User: The target is 5-carboxymethyl-2-hydroxymuconate isomerase.

Target sequence: MPHIILETTSDVVENQDIVDILEVLVAKLSSFESISPASIKAYHSLRHTWQIGEGGPHGFIHCEVAILSGRPEKLVQTITDGMYQALIQAFERSHQSGEAGITLELRQMEKATYRK

Starting binder: NPSANAAAGGRSAAERRRERVRRLARMAAGFTSPEELRRALRFIRSRGNSPRHRELYQIFLRALRRVLQ

In silico complex, binder last:
């Protein structure tokens, strides 16, 4: 149901704390009243091989948060902003150094094609 | 590797723990309302009673106290 998919390149210094980071990201998503904590699944994908475009950072951190559609747009934006804030706090060293680009996308899943 | 835990360019176990606590406290500070923190605390408690989870709970409890003052 809700999914937190955290992808990092292997050079990200915070990778050593990824278990804690995932748990707090789950806690953050759980903190929104429209989210059922029992249905959240979170995982980390470590990238050993990657390329960055010219002028970009050395690595990247990308998080996709997938939730079912149907919430008011303002709530969707609030969840997106809150999860992004939590993500940049979790990777503060990478953020401050600029060594990794940090991005988040909230994806709304289509109810008509979702089964549980 | 006990030798690798010395302060010879690496971090001691105590320093790594303090860095972990600071990181988690920083993340907890991003929970800005008492209600948000109370929901997070309920979730953290539901995860179990290991030393790791008790520490995480205490970090978030401190954050709640700060927001309430």
């Amino acid at each position: 149901m809700p999914h937190i998919i955290l992808e990092t390149t292997s050079d990200v210094v915070e990778n050593q704390d990824i278990v804690d980071i995932l748990e707090v990201l789950v806690a953050k998503l759980s903190s929104f009243e429209s989210i059922s904590p029992a249905s959240i699944k979170a995982y980390h994908s470590l990238r050993h091989t990657w390329q960055i475009g010219e002028g970009g950072p050395h690595g990247f951190i990308h998080c996709e948060v997938a939730i079912l559609s149907g919430r008011p747009e303002k709530l969707v934006q609030t969840i997106t902003d809150g999860m992004y804030q939590a993500l940049i706090q979790a990777f503060e060293r990478s953020h401050q150094s600029g060594e990794a680009g940090i991005t988040l996308e909230l994806r709304q899943m289509e109810k008509a094609t979702y089964r549980k | 590797n006990p030798s690798a835990n010395a302060a010879a360019g690496g971090r001691s176990a105590a320093e790594r723990r303090r860095e972990r606590v600071r990181r988690l406290a920083r993340m907890a500070a991003g929970f800005t309302s008492p209600e948000e923190l109370r929901r997070a605390l309920r979730f953290i408690r539901s995860r179990g009673n290991s030393p790791r989870h008790r520490e995480l709970y205490q970090i978030f409890l401190r954050a709640l106290r700060r927001v309430l003052q």

Model: All structures and binding effects here are computed predictions, not measurements.

User: Which better describes the G30A design: a stronger binder than the start, or a weaker one?

Model: A stronger binder, by prediction. In the binder's first helix, G30 only grazes target K28. Alanine packs against target A86 and makes a backbone hydrogen bond to K28, while binder M27 gains contact with target I21. The methyl group probably fills a small gap and steadies the helix. This design becomes the reference.

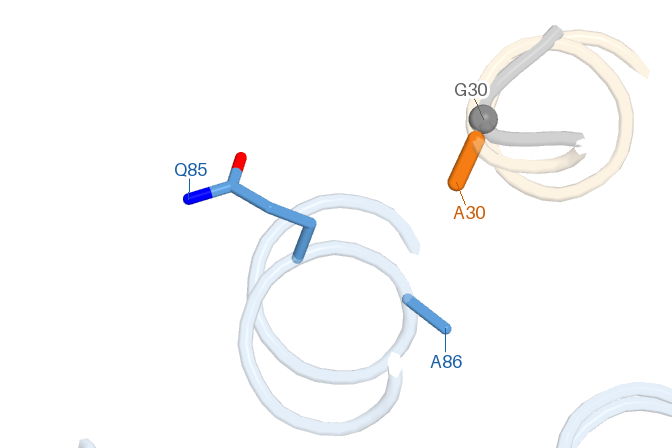
G30A beside target Q85 and A86, with the old side chain gray, the new one orange and target residues blue. The close-ups each come from a single predicted structure, whose polar contacts are dashed; only those that persist from model to model count as bonds in the text.

User: Is F43Y likely to hurt the interaction?

Model: No, it probably stays about the same. Either ring, on the binder's second helix, rests against target V26 and A27, and the added hydroxyl finds no hydrogen-bond partner on the target. The reference keeps F43.

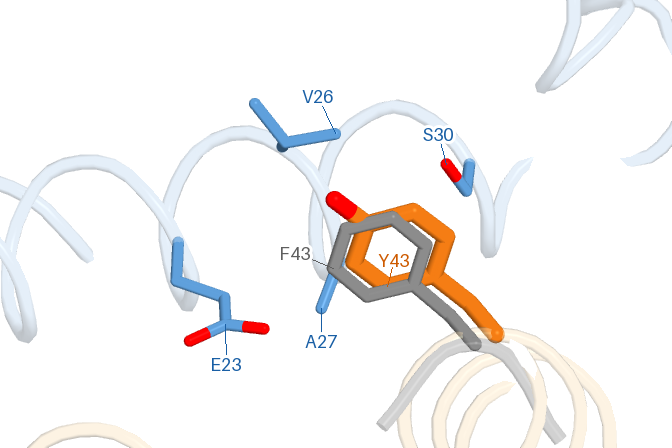
F43Y with target E23, V26, A27 and S30.

User: Is binding lost with N5D+A7E+A29E?

Model: No, a gain is predicted. Binder positions 5 and 7 lie in a loop with no lasting target contact before or after. E29, in the first helix, now brushes target Q89. Elsewhere, binder R39 gains a salt bridge to target E33, and binder R26 stops packing on target E92. No single edit can be credited, and all three enter the reference.

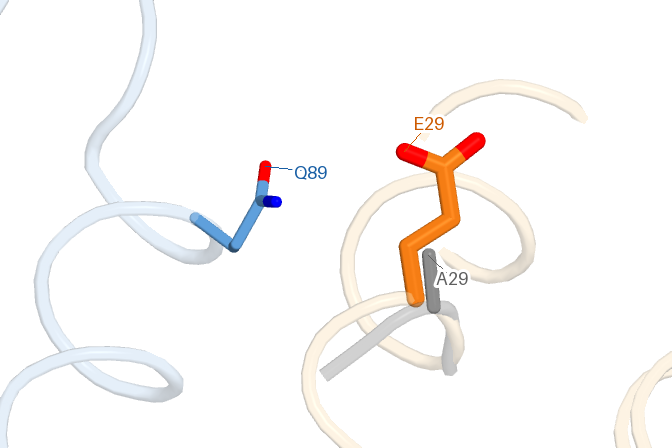
A29E with target Q89.

User: Does R52A make a stronger binder or a weaker one?

Model: A far weaker one, as modelled. From the binder's third helix, R52 forms salt bridges with target D20 and E23. Alanine has neither the reach nor the charge for these acids, and the bridge from binder R39 to target E33 also disappears. R52 stays.

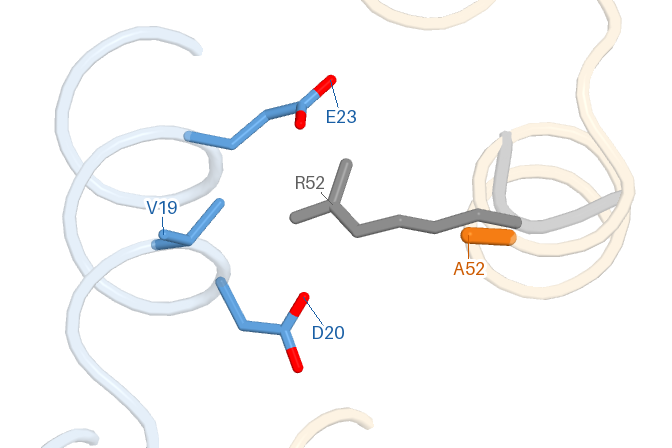
R52A with target V19, D20 and E23.

User: Would R23Y+L24R+H53Q harm the interaction?

Model: Yes, it likely hurts badly. In the binder's first helix, R23 bridges to target D17 and D20. Tyrosine gives up both salt bridges, though it packs on target D17 and A90 and hydrogen-bonds to the A90 backbone. Binder R24 replaces leucine's packing on target D20 with a salt bridge, while binder R20 loses its own. In the third helix, Q53 keeps histidine's hydrogen bond to target E23 but not its packing, and binder F60 leaves target V24. The new contacts apparently cannot repay these losses. Blame cannot be divided among the edits, and none is kept.

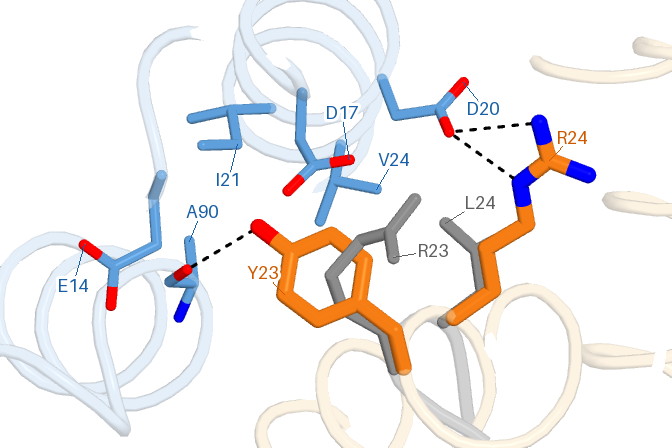
R23Y and L24R with target D17, D20, I21, V24 and A90.

User: Is binding lost with R20Q?

Model: Yes, predicted binding declines sharply. Binder R20, in the first helix, forms a salt bridge with target D20. Glutamine offers only a neutral hydrogen bond, which suggests that the charge matters. The reference is unchanged.

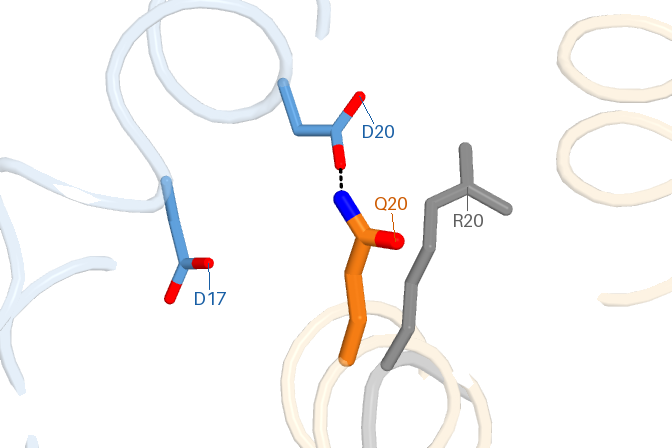
R20Q with target D17 and D20.

User: On the current reference, is an F43Y design stronger or weaker?

Model: Stronger, in this prediction. Both rings pack on target V26, A27 and S30, so the contacts do not explain the gain. The edit was neutral before N5D+A7E+A29E, so its benefit may depend on the background. Y43 joins the reference.

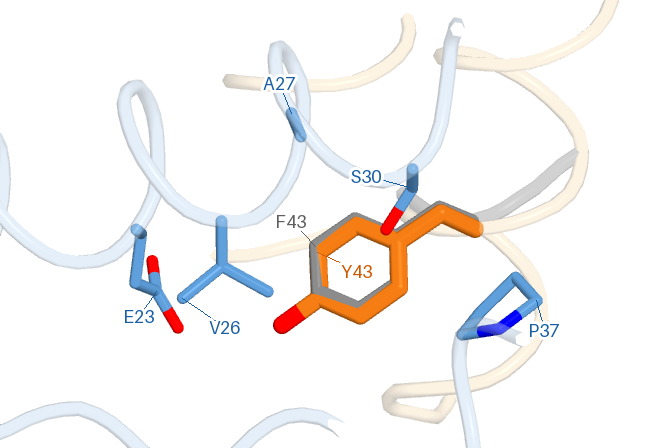
F43Y with target E23, V26, A27, S30 and P37.

User: With Y43 in place, is R20Q likely to hurt?

Model: Yes, it likely does. The salt bridge to target D20 again becomes a hydrogen bond. Binder L56 picks up packing on target E23, evidently too little to compensate. R20 stays.

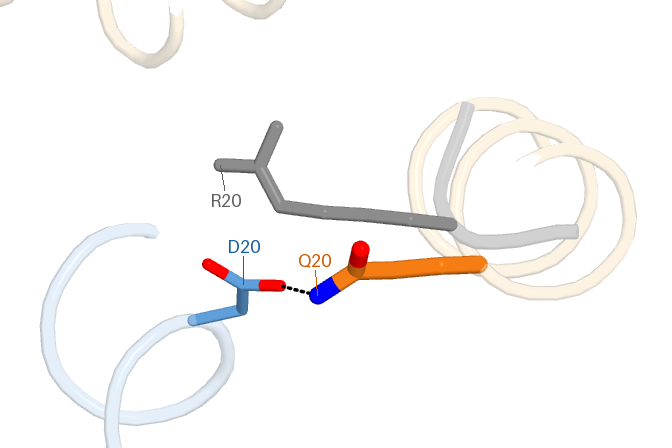
R20Q with target D20.

User: Is binding lost with A4N+G9R+R20Q?

Model: Yes, a decline is expected. Binder loop positions 4 and 9 make no stable target contact in either form, and Q20 only skims target D20. The missing salt bridge is the likeliest cause, since R20Q alone also fares worse. None is carried forward.

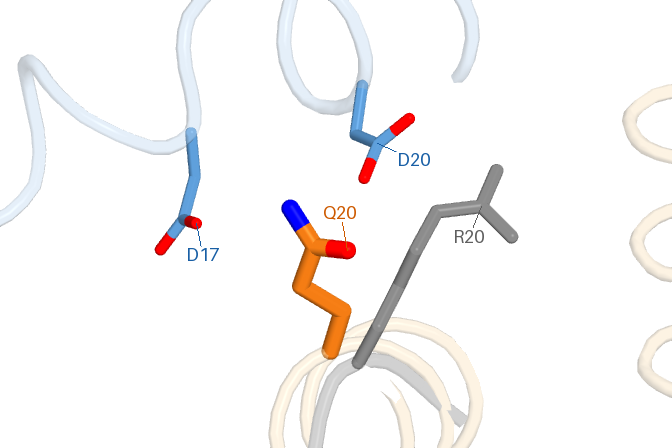
R20Q with target D17 and D20.

User: Which describes A30G: stronger than the reference, or weaker?

Model: Much weaker, by prediction. Glycine retains the backbone hydrogen bond to target K28 but loses alanine's packing on target A86 and Q89, and binder M27 loses target I21. This mirrors G30A and points to the methyl group as the useful part. A30 stays.

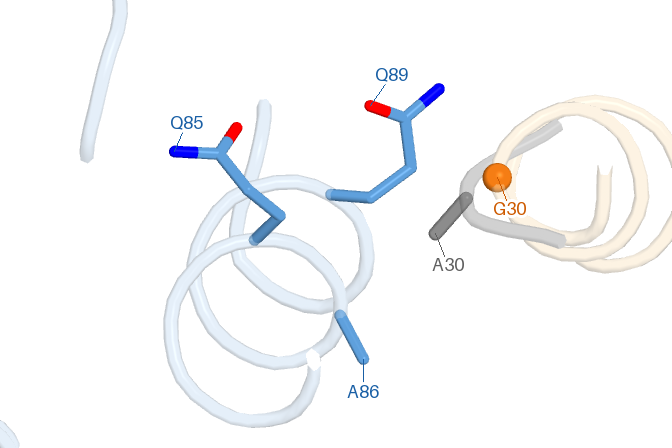
A30G with target Q85, A86 and Q89.

User: Would you expect R20M to hurt the interaction?

Model: Yes, it likely hurts a great deal. Methionine packs on target D17 but cannot form the salt bridge to target D20. Binder M27 gains contact with target L25 and Q89, while binder R23 loses its packing on target D17 and binder R26 its hydrogen bond to the Q89 backbone. A long, greasy side chain seems no better a substitute for charge than a polar one. The edit is dropped.

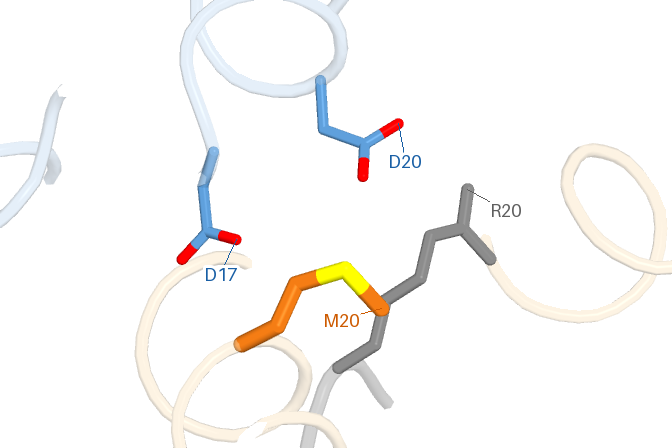
R20M with target D17 and D20.

User: Is binding lost with A4N alone?

Model: No, it is predicted to be preserved. Neither residue at this binder loop position settles against the target, which fits A4N being a bystander in the earlier combination. The reference keeps A4.

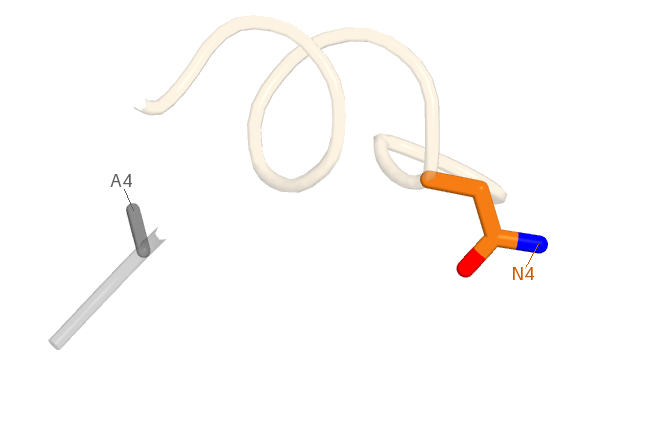
A4N, with the old binder laid onto the new pose and no target residue close enough to draw.

User: Is the F60K design a stronger binder or a weaker one?

Model: A far weaker one, as computed. F60, in the binder's third helix, packs against target V24. With lysine, the binder has no reliable placement, so new contacts cannot be described. A charged group is plausibly a poor partner for valine's hydrophobic surface. F60 stays.

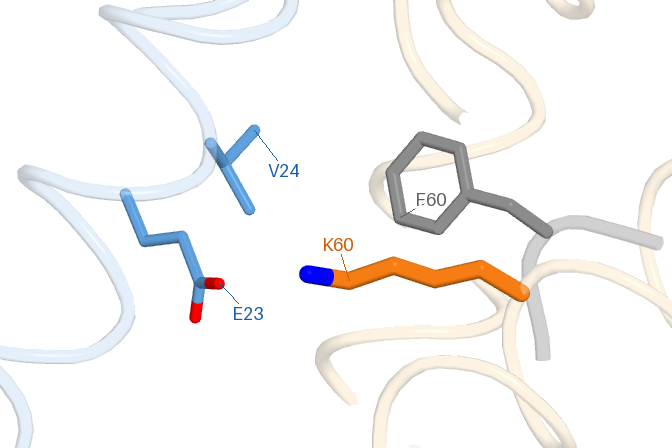
F60K with target E23 and V24.

User: Is E29G+F31D+R39Q likely to harm the interaction?

Model: Yes, the predicted harm is severe. In the reference, binder E29 only brushes target Q89, but F31, in the loop after the first helix, covers target V24, A27, K28 and S31. Binder R39, in the second helix, packs on target S31 and E33 and forms a salt bridge with E33. After the edits, it is uncertain where the binder sits at all. Swapping a well-packed ring for an acid is a plausible cause, though the lost charge or a glycine-loosened helix could contribute. All three are discarded.

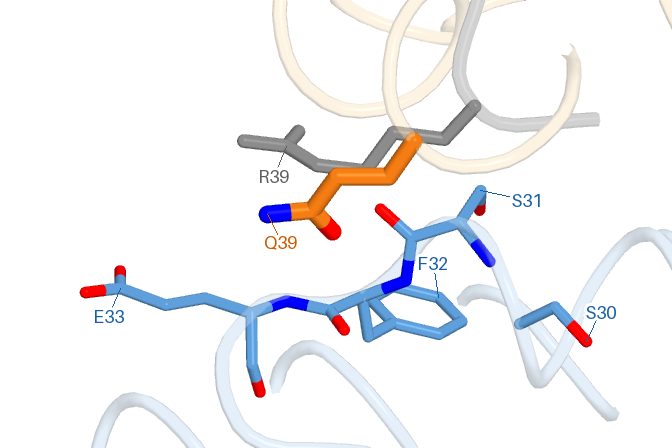
R39Q with target S30, S31, F32 and E33.

User: Is binding lost with E19V?

Model: No, modelled binding holds. Binder E19, in the first helix, bridges to target R93 in the starting design but has no persistent partner in the reference, and valine finds none either. Binder R23 adds packing on target D20 without clear benefit. E19 stays.

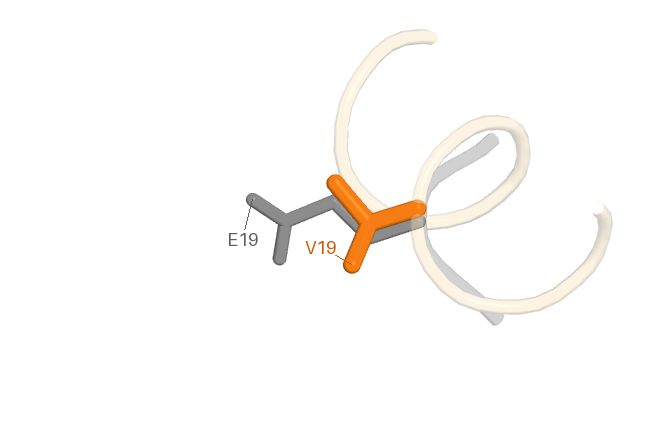
E19V, with no target residue close enough to draw.

User: Does R23E give a stronger binder or a weaker one?

Model: A weaker one, by prediction. Binder R23 packs on target D17 and forms a salt bridge with it. Glutamate does neither, probably because like charges repel, and binder R26 also loses its hydrogen bond to the backbone of target Q89. R23 stays.

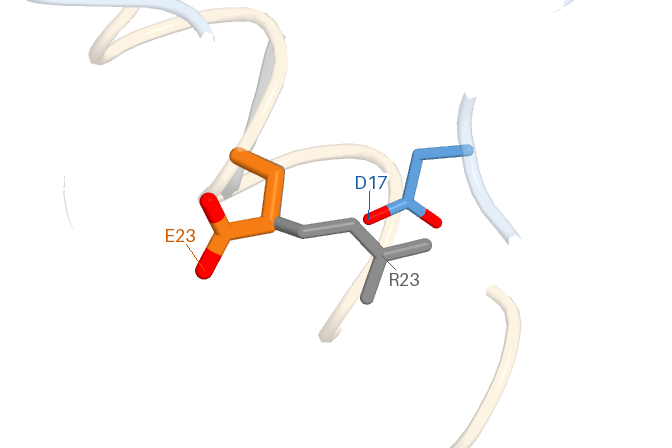
R23E with target D17.

User: Would A25D hurt the interaction?

Model: No, it probably stays much the same. This position in the binder's first helix does not engage the target with either residue. Binder R20 gains packing on target D20 and binder F31 loses target S31, with little net effect. The reference keeps A25.

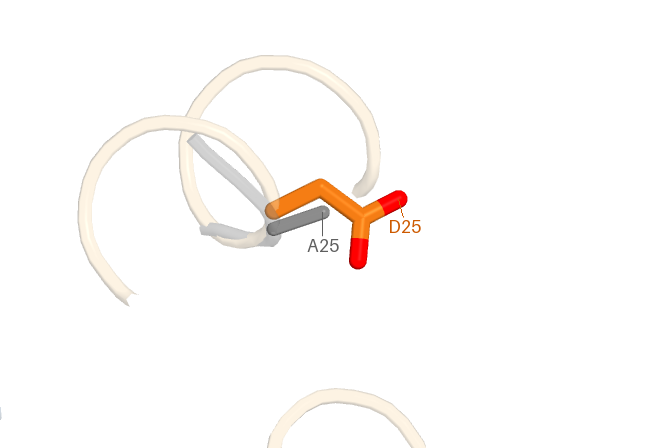
A25D, with no target residue close enough to draw.

User: Is binding lost with S33T?

Model: No, it is expected to be preserved. Neither serine nor threonine in this binder loop holds a target contact. Binder E29 gains a hydrogen bond to target Q89, but with no evident advantage, so the edit is not adopted.

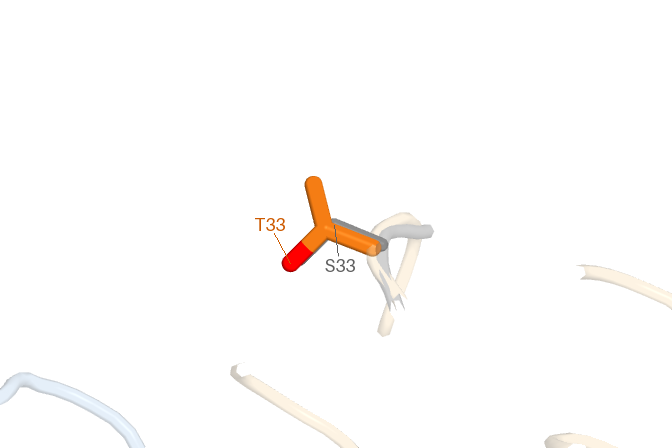
S33T, with no target residue close enough to draw.

User: Which design is best overall, and what does this target want?

Model: The best carries N5D+A7E+A29E+G30A+F43Y. It is predicted to bind far better than the start, with a confidently modelled interface.

Final binder: NPSADAEAGGRSAAERRRERVRRLARMAEAFTSPEELRRALRYIRSRGNSPRHRELYQIFLRALRRVLQ

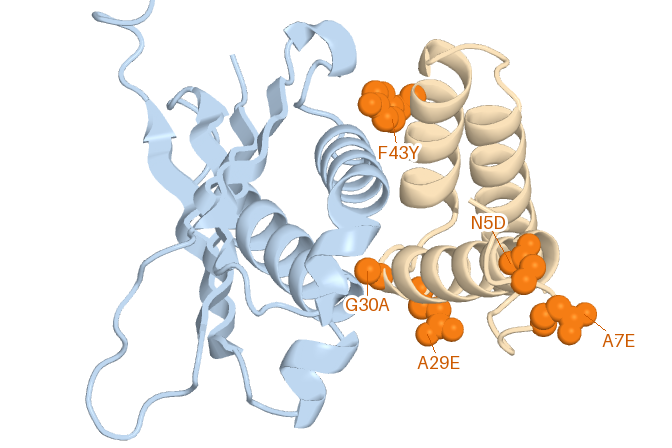
The whole final complex, with the target pale blue, the binder pale orange and the side chains that differ from the start as orange spheres.

The predictions favor positive charge facing the target's acidic helical patch: binder R23 at target D17, binder R20 at target D20, and binder R52 spanning target D20 and E23. Beside that patch, they favor hydrophobic cover for target V24, supplied by binder M27, F31 and F60, although only F60 is tested alone. Binder position 30 does better with alanine than glycine against target A86 and Q89. Position 43 suits an aromatic ring over target V26, A27 and S30, with tyrosine ahead in one of two backgrounds.

Binder L24 and H53 add contacts with target D20 and E23, and binder R26, E36 and R39 pair with target E92, K28 and E33, but their individual worth is untested. Binder positions 4, 19, 25 and 33 tolerate the substitutions tried. The predictions argue against neutralizing or reversing the arginines at the acidic patch, putting charge in place of the rings around target V24, and leaving glycine at binder position 30.